# Editing an antibody against a YecH family protein

Our target is a YecH family protein from Photobacterium sanguinicancri.

Target sequence: MTESVHAHNVLNMLLEDGADFTLASLRQAVVTQFGDDVRFYTCSQQGLTFDALLAFLLDRRKVIQDGDKITANRDRMCSH

Starting antibody Fv: VH: QVQLVQSGAEVKKPGSSVKVSCKASGGSIRNGAVSWVRQAPGQGLEWMGGIFLFLDLLNYAQKFQGRVTITADESTSTAYMELSSLRSEDTAVYYCARSRPGQYGNFAIWGQGTMVTVSS VL: DIQMTQSPSTLSASVGDRVTITCRASRDIDDGLAWYQQKPGKAPKLLIYLADDLESGVPSRFSGSGSGTEFTLTISSLQPDDFATYYCQQSDDFSSLTFGGGTKVEIK

A model of the two together, with the target as the first chain:
């Protein structure tokens, strides 16, 4: 279990074929894969909890919430 | 359209507390962060903290940690900021600001401001 | 905390001038920057978010650019309504949102 995981790992989970996540199921998948005390980093931020990371990704429009569903925003992926 | 209406001006003595309310009309306060930003006379903007109910996030600027309490009541669409142990340097206009849905730091909607004067 | 340094602190300009305001972050904030306009006695107004996205209802003479540590707000042809104070604000570190010190744009 790593103490710090790059945000790309969560984005990659959302981009997998057949991905179908809610906030709850995404959090569970993250806990399963990385542990319940995982921290994330971006190019500019370190030490993010999952909820803080998700707020960051929503704010940057890399991730979209539609009702209960959480999906990657493929248009914003190409802009970086 | 969401509008933010804040409680009225307050005059306070040093050492007391103030609690400012911020009521959202025309929408929910759950899906966008609500932040508190103050501005002392003739000075710039200073972020105090914010609450994002959708993700259960609550953050306070380090300068105000221990003196500020930010809460929200979703049933009344009202956010609150309480600042304790007031000093004359806390004399300022206090704004609430709401981010667009899904956002935290892009303050698209602002309340009218609440003047808090701290004097003996 | 991320320090945001605006320059200049005051700028004198005439109607029709191209105005450029800069904002520097003490570390890389990617595109997590917003610009606000504030007039005396009024709440700030969001102009630009994510460095270069124009907020709805904001005139197209306003534009933003930059990423990383250096950002620019440009007013292509200054209008009488544009005399105000402008603030940048980083939104990269959600635990401590910070504003620049402001740039007052005055009539020459």
């Amino acid at each position: 279990m790593t103490e710090s995981v790059h945000a790309h790992n969560v984005l990659n989970m959302l981009l997998e074929d057949g991905a179908d996540f809610t906030l709850a199921s995404l959090r569970q998948a993250v806990v399963t894969q990385f542990g319940d005390d995982v921290r994330f980093y971006t190019c500019s931020q370190q030490g993010l909890t999952f909820d803080a990371l998700l707020a960051f990704l929503l704010d940057r429009r890399k991730v979209i919430q539609d009702g209960d569903k959480i999906t990657a925003n493929r248009d914003r992926m190409c802009s970086h | 359209q969401v509008q933010l209406v804040q409680s009225g001006a307050e005059v306070k003595k040093p050492g007391s507390s103030v609690k400012v309310s911020c009521k959202a009309s025309g929408g929910s306060i759950r899906n966008g962060a609500v932040s508190w930003v103050r501005q002392a006379p003739g000075q710039g903007l200073e972020w105090m903290g914010g609450i994002f109910l959708f993700l259960d996030l609550l953050n306070y600027a380090q300068k105000f940690q221990g003196r500020v309490t930010i809460t929200a009541d979703e049933s009344t669409s009202t956010a609150y900021m309480e600042l304790s142990s007031l000093r004359s340097e806390d004399t300022a206009v206090y704004y609430c600001a709401r981010s667009r849905p899904g956002q935290y730091g892009n303050f698209a909607i602002w309340g009218q401001g609440t003047m808090v004067t701290v004097s003996s | 905390d991320i320090q945001m340094t605006q320059s200049p602190s005051t700028l004198s300009a005439s109607v029709g001038d191209r105005v450029t305001i800069t904002c520097r972050a003490s570390r890389d904030i990617d595109d997590g920057l917003a610009w606000y306009q504030q007039k005396p006695g009024k709440a700030p107004k969001l102009l630009i978010y994510l460095a270069d996205d124009l907020e709805s209802g904001v005139p197209s003479r306003f534009s933003g650019s930059g990423s990383g540590t250096e950002f620019t707000l440009t007013i292509s042809s200054l209008q009488p309504d544009d005399f105000a104070t402008y603030y940048c604000q980083q939104s990269d570190d959600f635990s401590s949102l910070t504003f620049g010190g402001g740039t007052k744009v005055e009539i020459k």

Every structure and every change in binding here is computed by a model, not measured.

## 1. L:D30->E/L:S91->Y

We begin with L:D30->E/L:S91->Y, which is expected to enhance affinity and becomes the running best. (H: and L: mark the heavy and light chains, each numbered sequentially; target residues have no prefix.)

In CDR-L1, the longer acid trades a salt bridge with R60 for hydrogen bonds to S44. In CDR-L3, serine only grazes D59 and R60, whereas tyrosine rests against D59. Elsewhere, L:L50 gains R61 and H:F52 loses A55. Extra reach may be useful, but we cannot credit either edit alone.

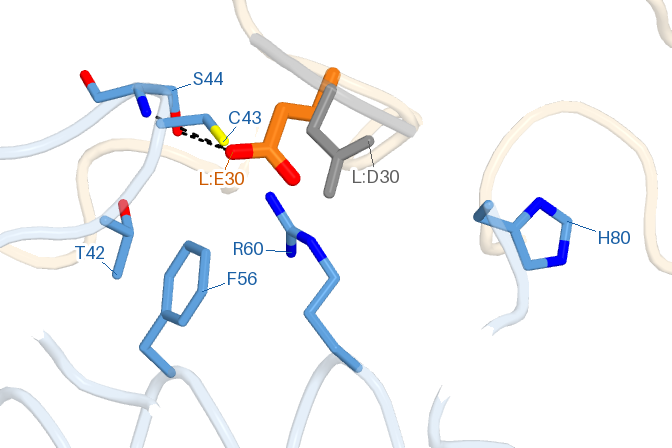
L:D30->E, with the old side chain gray, the new one orange, and target residues, including S44 and R60, blue. Throughout, dashed lines are the polar contacts of just the one model drawn; the text goes by what most predictions agree on, which may be fewer bonds.

## 2. L:L50->R/L:D52->L

With L:L50->R/L:D52->L in CDR-L2, the modelled interaction gets much weaker, so we keep neither edit. L:L50 lies against R60 and R61, while L:D52 has no steady partner. The variant cannot be placed reliably. An arginine beside two target arginines suggests repulsion, though the other edit could matter too.

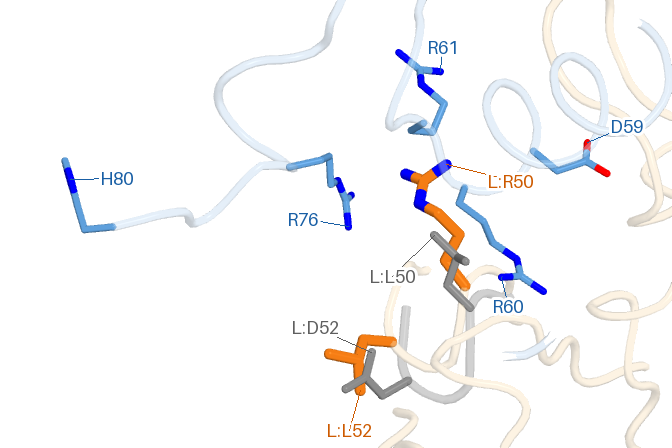
L:L50->R/L:D52->L, shown with target R60, R61 and R76.

## 3. L:Y49->A

The framework edit L:Y49->A leaves predicted binding about the same and is not kept. Tyrosine leans on R61 and hydrogen-bonds to it, while alanine hardly reaches it. So a contact can look useful and apparently contribute little.

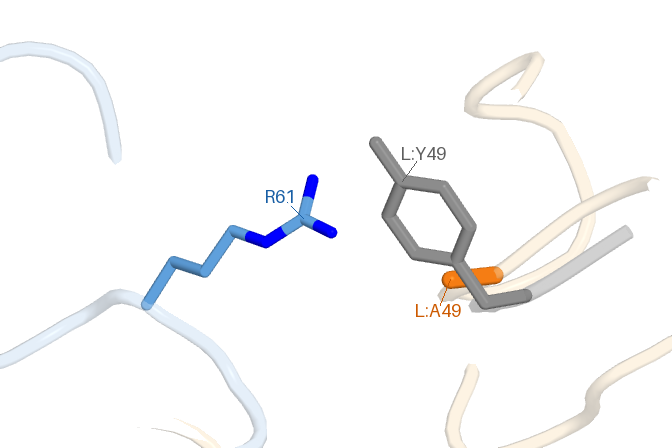
L:Y49->A beside target R61.

## 4. H:L57->I/L:D92->L

H:L57->I/L:D92->L is expected to hurt, and the running best stands. In CDR-H2, isoleucine loosens leucine's contact with D51. In CDR-L3, the new leucine still touches Q45 but cannot make aspartate's hydrogen bonds to S44 and Q45 or its salt bridge with R60. Those polar losses are the likelier cause, although this pair cannot settle it.

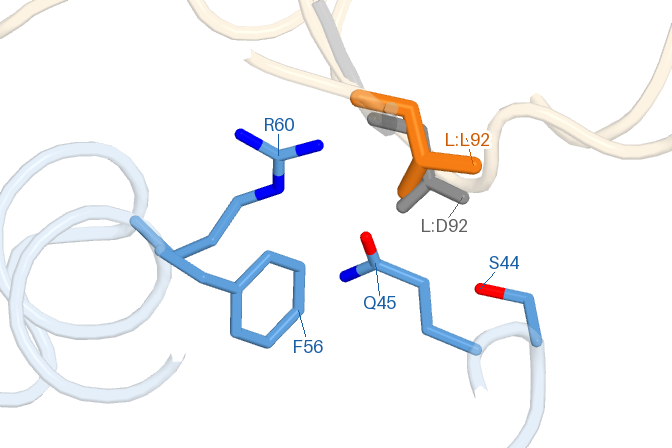
L:D92->L among target S44, Q45, F56 and R60.

## 5. H:Y104->K

Turning to CDR-H3, H:Y104->K is predicted to impair binding, and we set it aside. The tyrosine makes a backbone hydrogen bond to D59. You might expect lysine to suit an acidic neighbour, but the model finds no trustworthy arrangement for this complex, leaving us no new contacts to interpret.

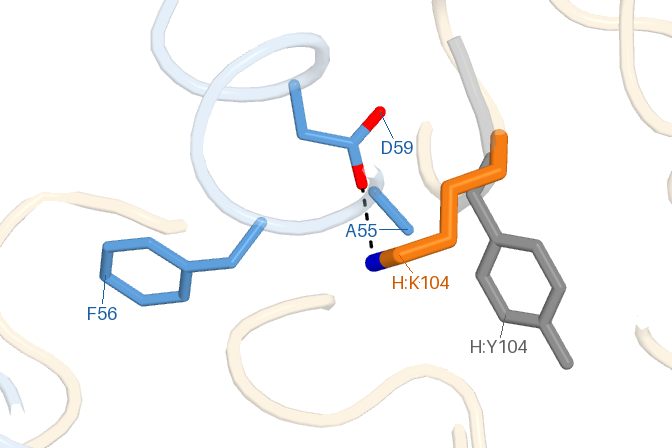
H:Y104->K with target A55, F56 and D59.

## 6. L:F94->L

With L:F94->L in CDR-L3, the modelled interaction gets stronger, giving us a new running best. Going in, phenylalanine touches A52; leucine instead settles against A55 and F56. A smaller, branched hydrophobe may fit this helix face better than a flat ring. Other contacts shift too: H:L57 picks up A52, L:D31 gains a salt bridge with R76, and L:E30 lets go of S44.

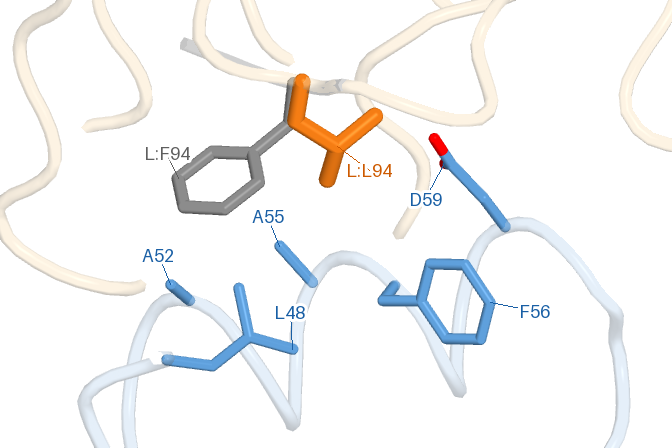
L:F94->L near target A52, A55 and F56.

## 7. H:L57->I

On its own, H:L57->I is expected to make little difference, so leucine stays. Isoleucine holds D51 but gives up A52, and L:D92 loses a backbone hydrogen bond to Q45. Think back to variant 4: this points to L:D92->L as the harmful edit there, although the running best has since changed.

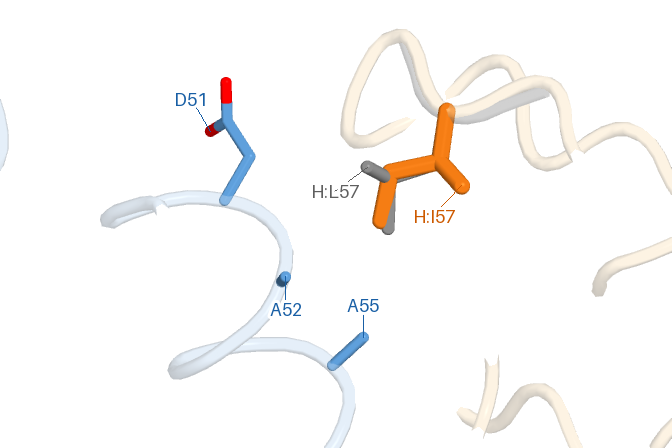
H:L57->I alongside target D51, A52 and A55.

## 8. H:L55->Y

H:L55->Y in CDR-H2 is expected to reduce affinity and is dropped. Leucine nestles among L23, D51, L54 and A55. Tyrosine keeps L23 and L54 but exchanges the others for L58 and a hydrogen bond to Q65. Meanwhile H:F54 loses I70 and H:Q103 loses D59, though L:E30 regains S44. The larger ring probably disturbs a snug, mostly hydrophobic fit by more than its hydrogen bond repays.

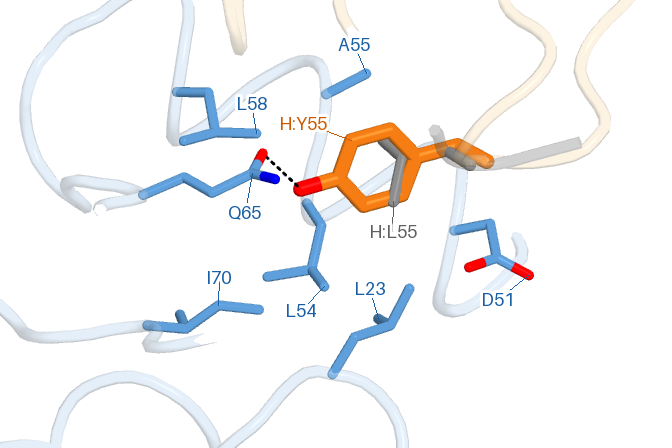
H:L55->Y amid target L23, L54, A55, L58 and Q65.

## 9. H:Y104->Q

Back in CDR-H3, H:Y104->Q is predicted to impair binding severely, so we keep tyrosine. The backbone hydrogen bond to D59 survives, H:L57 loses A52, and L:E30 even recovers its hydrogen bonds to S44. These contacts do not explain so large a loss. Perhaps the aromatic ring supports the loop's shape, which would fit the lysine result too.

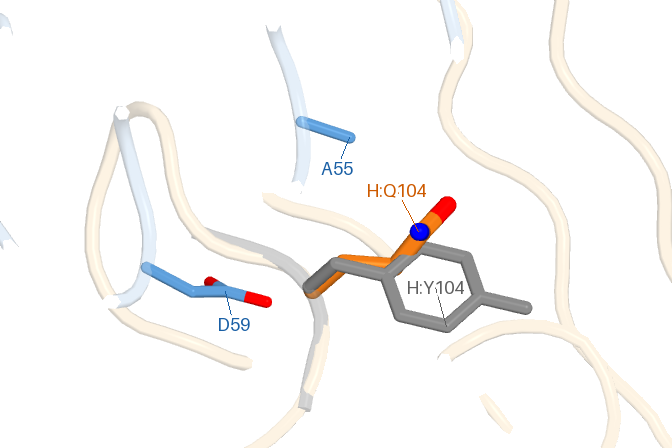
H:Y104->Q next to target A55 and D59.

## 10. H:G32->P

H:G32->P in CDR-H1 is expected to help, and we carry it forward. Notice that neither residue has a lasting contact with the target. The changes appear elsewhere: H:N31 gains a hydrogen bond to Q65 and H:Q103 meets L58, while H:F54 loses I70. Proline restricts a backbone that glycine leaves flexible, so it may hold nearby residues in useful positions.

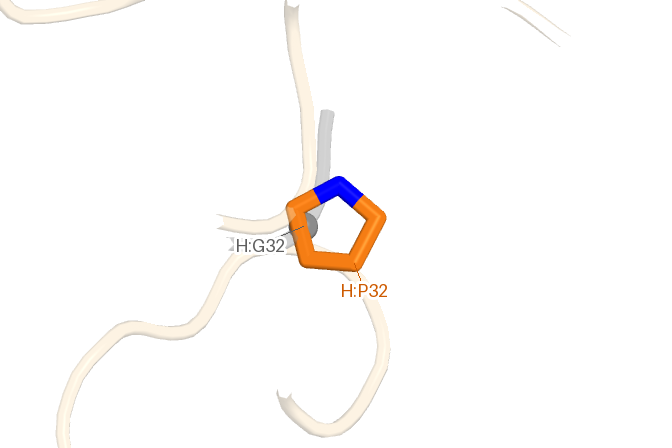
H:G32->P, with no target residue close enough to draw.

## 11. H:L57->E/L:D92->W

The modelled interaction gets weaker with H:L57->E/L:D92->W, and both edits are discarded. The antibody docks differently. Glutamate loses leucine's contacts with D51 and A52, possibly repelled by the acidic D51. Tryptophan lies against C43 and S44 and makes backbone hydrogen bonds to S44 and Q45, but aspartate's salt bridge with R60 is gone. Either edit could be responsible.

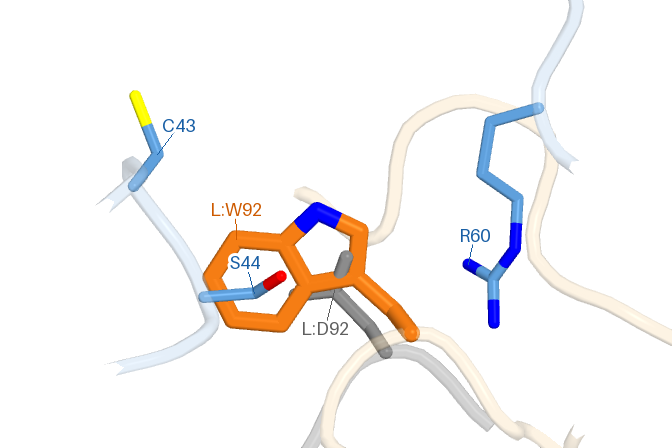
L:D92->W with target C43, S44 and R60, the old binder laid onto the new pose.

## 12. H:F54->T

In CDR-H2, H:F54->T is expected to reduce affinity, leaving the running best unchanged. Phenylalanine spans L23 and Q65, whereas threonine only brushes L23. L:D53 gains a salt bridge with R61, but that apparently cannot replace the ring's broad nonpolar surface.

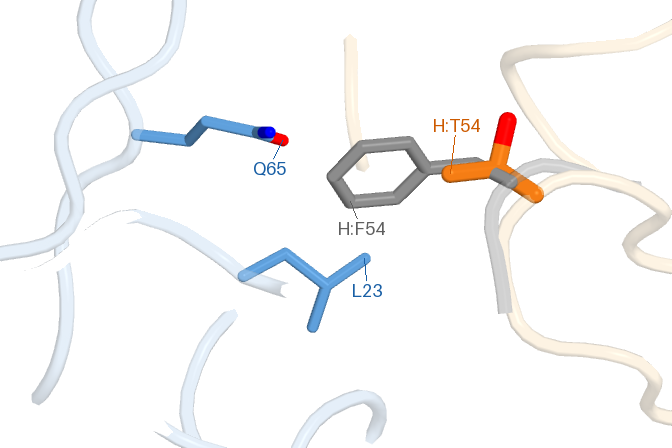
H:F54->T beside target L23 and Q65.

## 13. H:G102->F

H:G102->F in CDR-H3 is expected to hurt badly, so glycine remains. Glycine just skims L58 and Q65. With phenylalanine, the antibody adopts another pose, in which the ring scarcely meets A55 and D59. The original arrangement may lack room for a ring, or need a backbone shape that favors glycine.

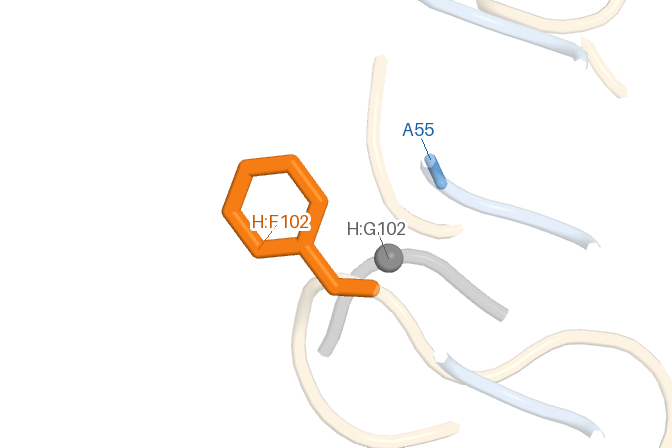
H:G102->F near target A55, the old binder laid onto the new pose.

## 14. H:Y104->R

H:Y104->R makes the modelled interaction far weaker and is not adopted. As with lysine, the complex has no dependable pose, so we cannot tell whether the backbone bond to D59 survives. Since neutral glutamine also fares poorly, losing tyrosine seems a better common explanation than adding positive charge.

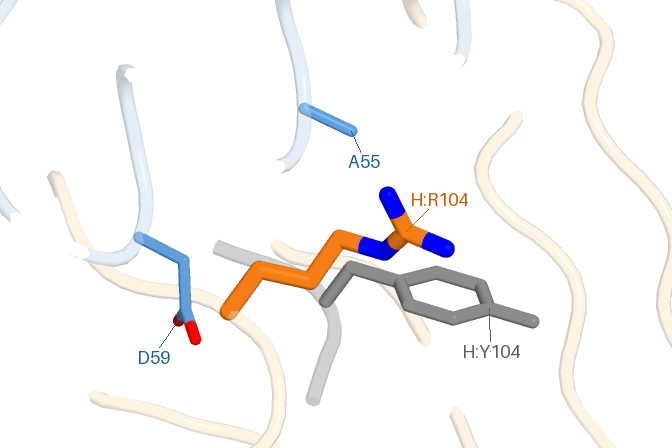
H:Y104->R with target A55 and D59.

## 15. H:L57->Y

H:L57->Y leaves expected affinity essentially unchanged, and the running best holds. Tyrosine keeps A52 and swaps D51 for A55, while H:Q103 loses its packing against L58. Together with isoleucine, this suggests a position that accepts largely nonpolar side chains of several shapes.

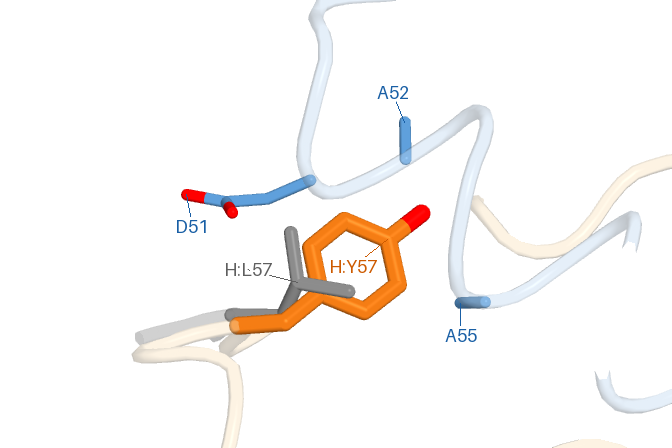
H:L57->Y near target D51, A52 and A55.

## What this target wants from a binder

The overall best is variant 10, carrying H:G32->P/L:D30->E/L:S91->Y/L:F94->L. It is predicted to bind far better than the start, with a confidently modelled interface.

Final design: VH: QVQLVQSGAEVKKPGSSVKVSCKASGGSIRNPAVSWVRQAPGQGLEWMGGIFLFLDLLNYAQKFQGRVTITADESTSTAYMELSSLRSEDTAVYYCARSRPGQYGNFAIWGQGTMVTVSS VL: DIQMTQSPSTLSASVGDRVTITCRASRDIEDGLAWYQQKPGKAPKLLIYLADDLESGVPSRFSGSGSGTEFTLTISSLQPDDFATYYCQQYDDLSSLTFGGGTKVEIK

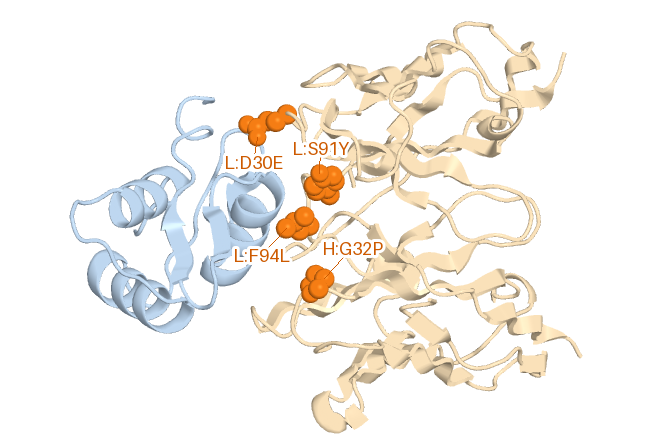
The final complex, with the target pale blue, the binder pale orange, and side chains that differ from the start as orange spheres.

So what do the predictions favor? Against the target's helices, they favor well-sized hydrophobes: an aromatic H:F54 at L23, leucine H:L55 among L23, L54 and A55, and leucine L:L94 against A55 and F56. H:L57 is more forgiving.

Around R60, they favor acids. In the final model, L:E30, L:D31 and L:D92 all form salt bridges with it; L:D31 also pairs with R76, and L:D92 hydrogen-bonds to S44 and Q45.

At D59, they favor backbone hydrogen bonds from H:Y104 and H:G105, with L:Y91 alongside. Tyrosine H:Y104, glycine H:G102 and proline H:P32 are each preferred, plausibly for loop shape.

The predictions argue against replacing H:Y104 with a flexible polar residue, adding a ring at H:G102 or H:L55, or shrinking H:F54. More tentatively, since the evidence comes from paired edits, they discourage removing the acid at L:D92 or placing like charges near R60, R61 or D51.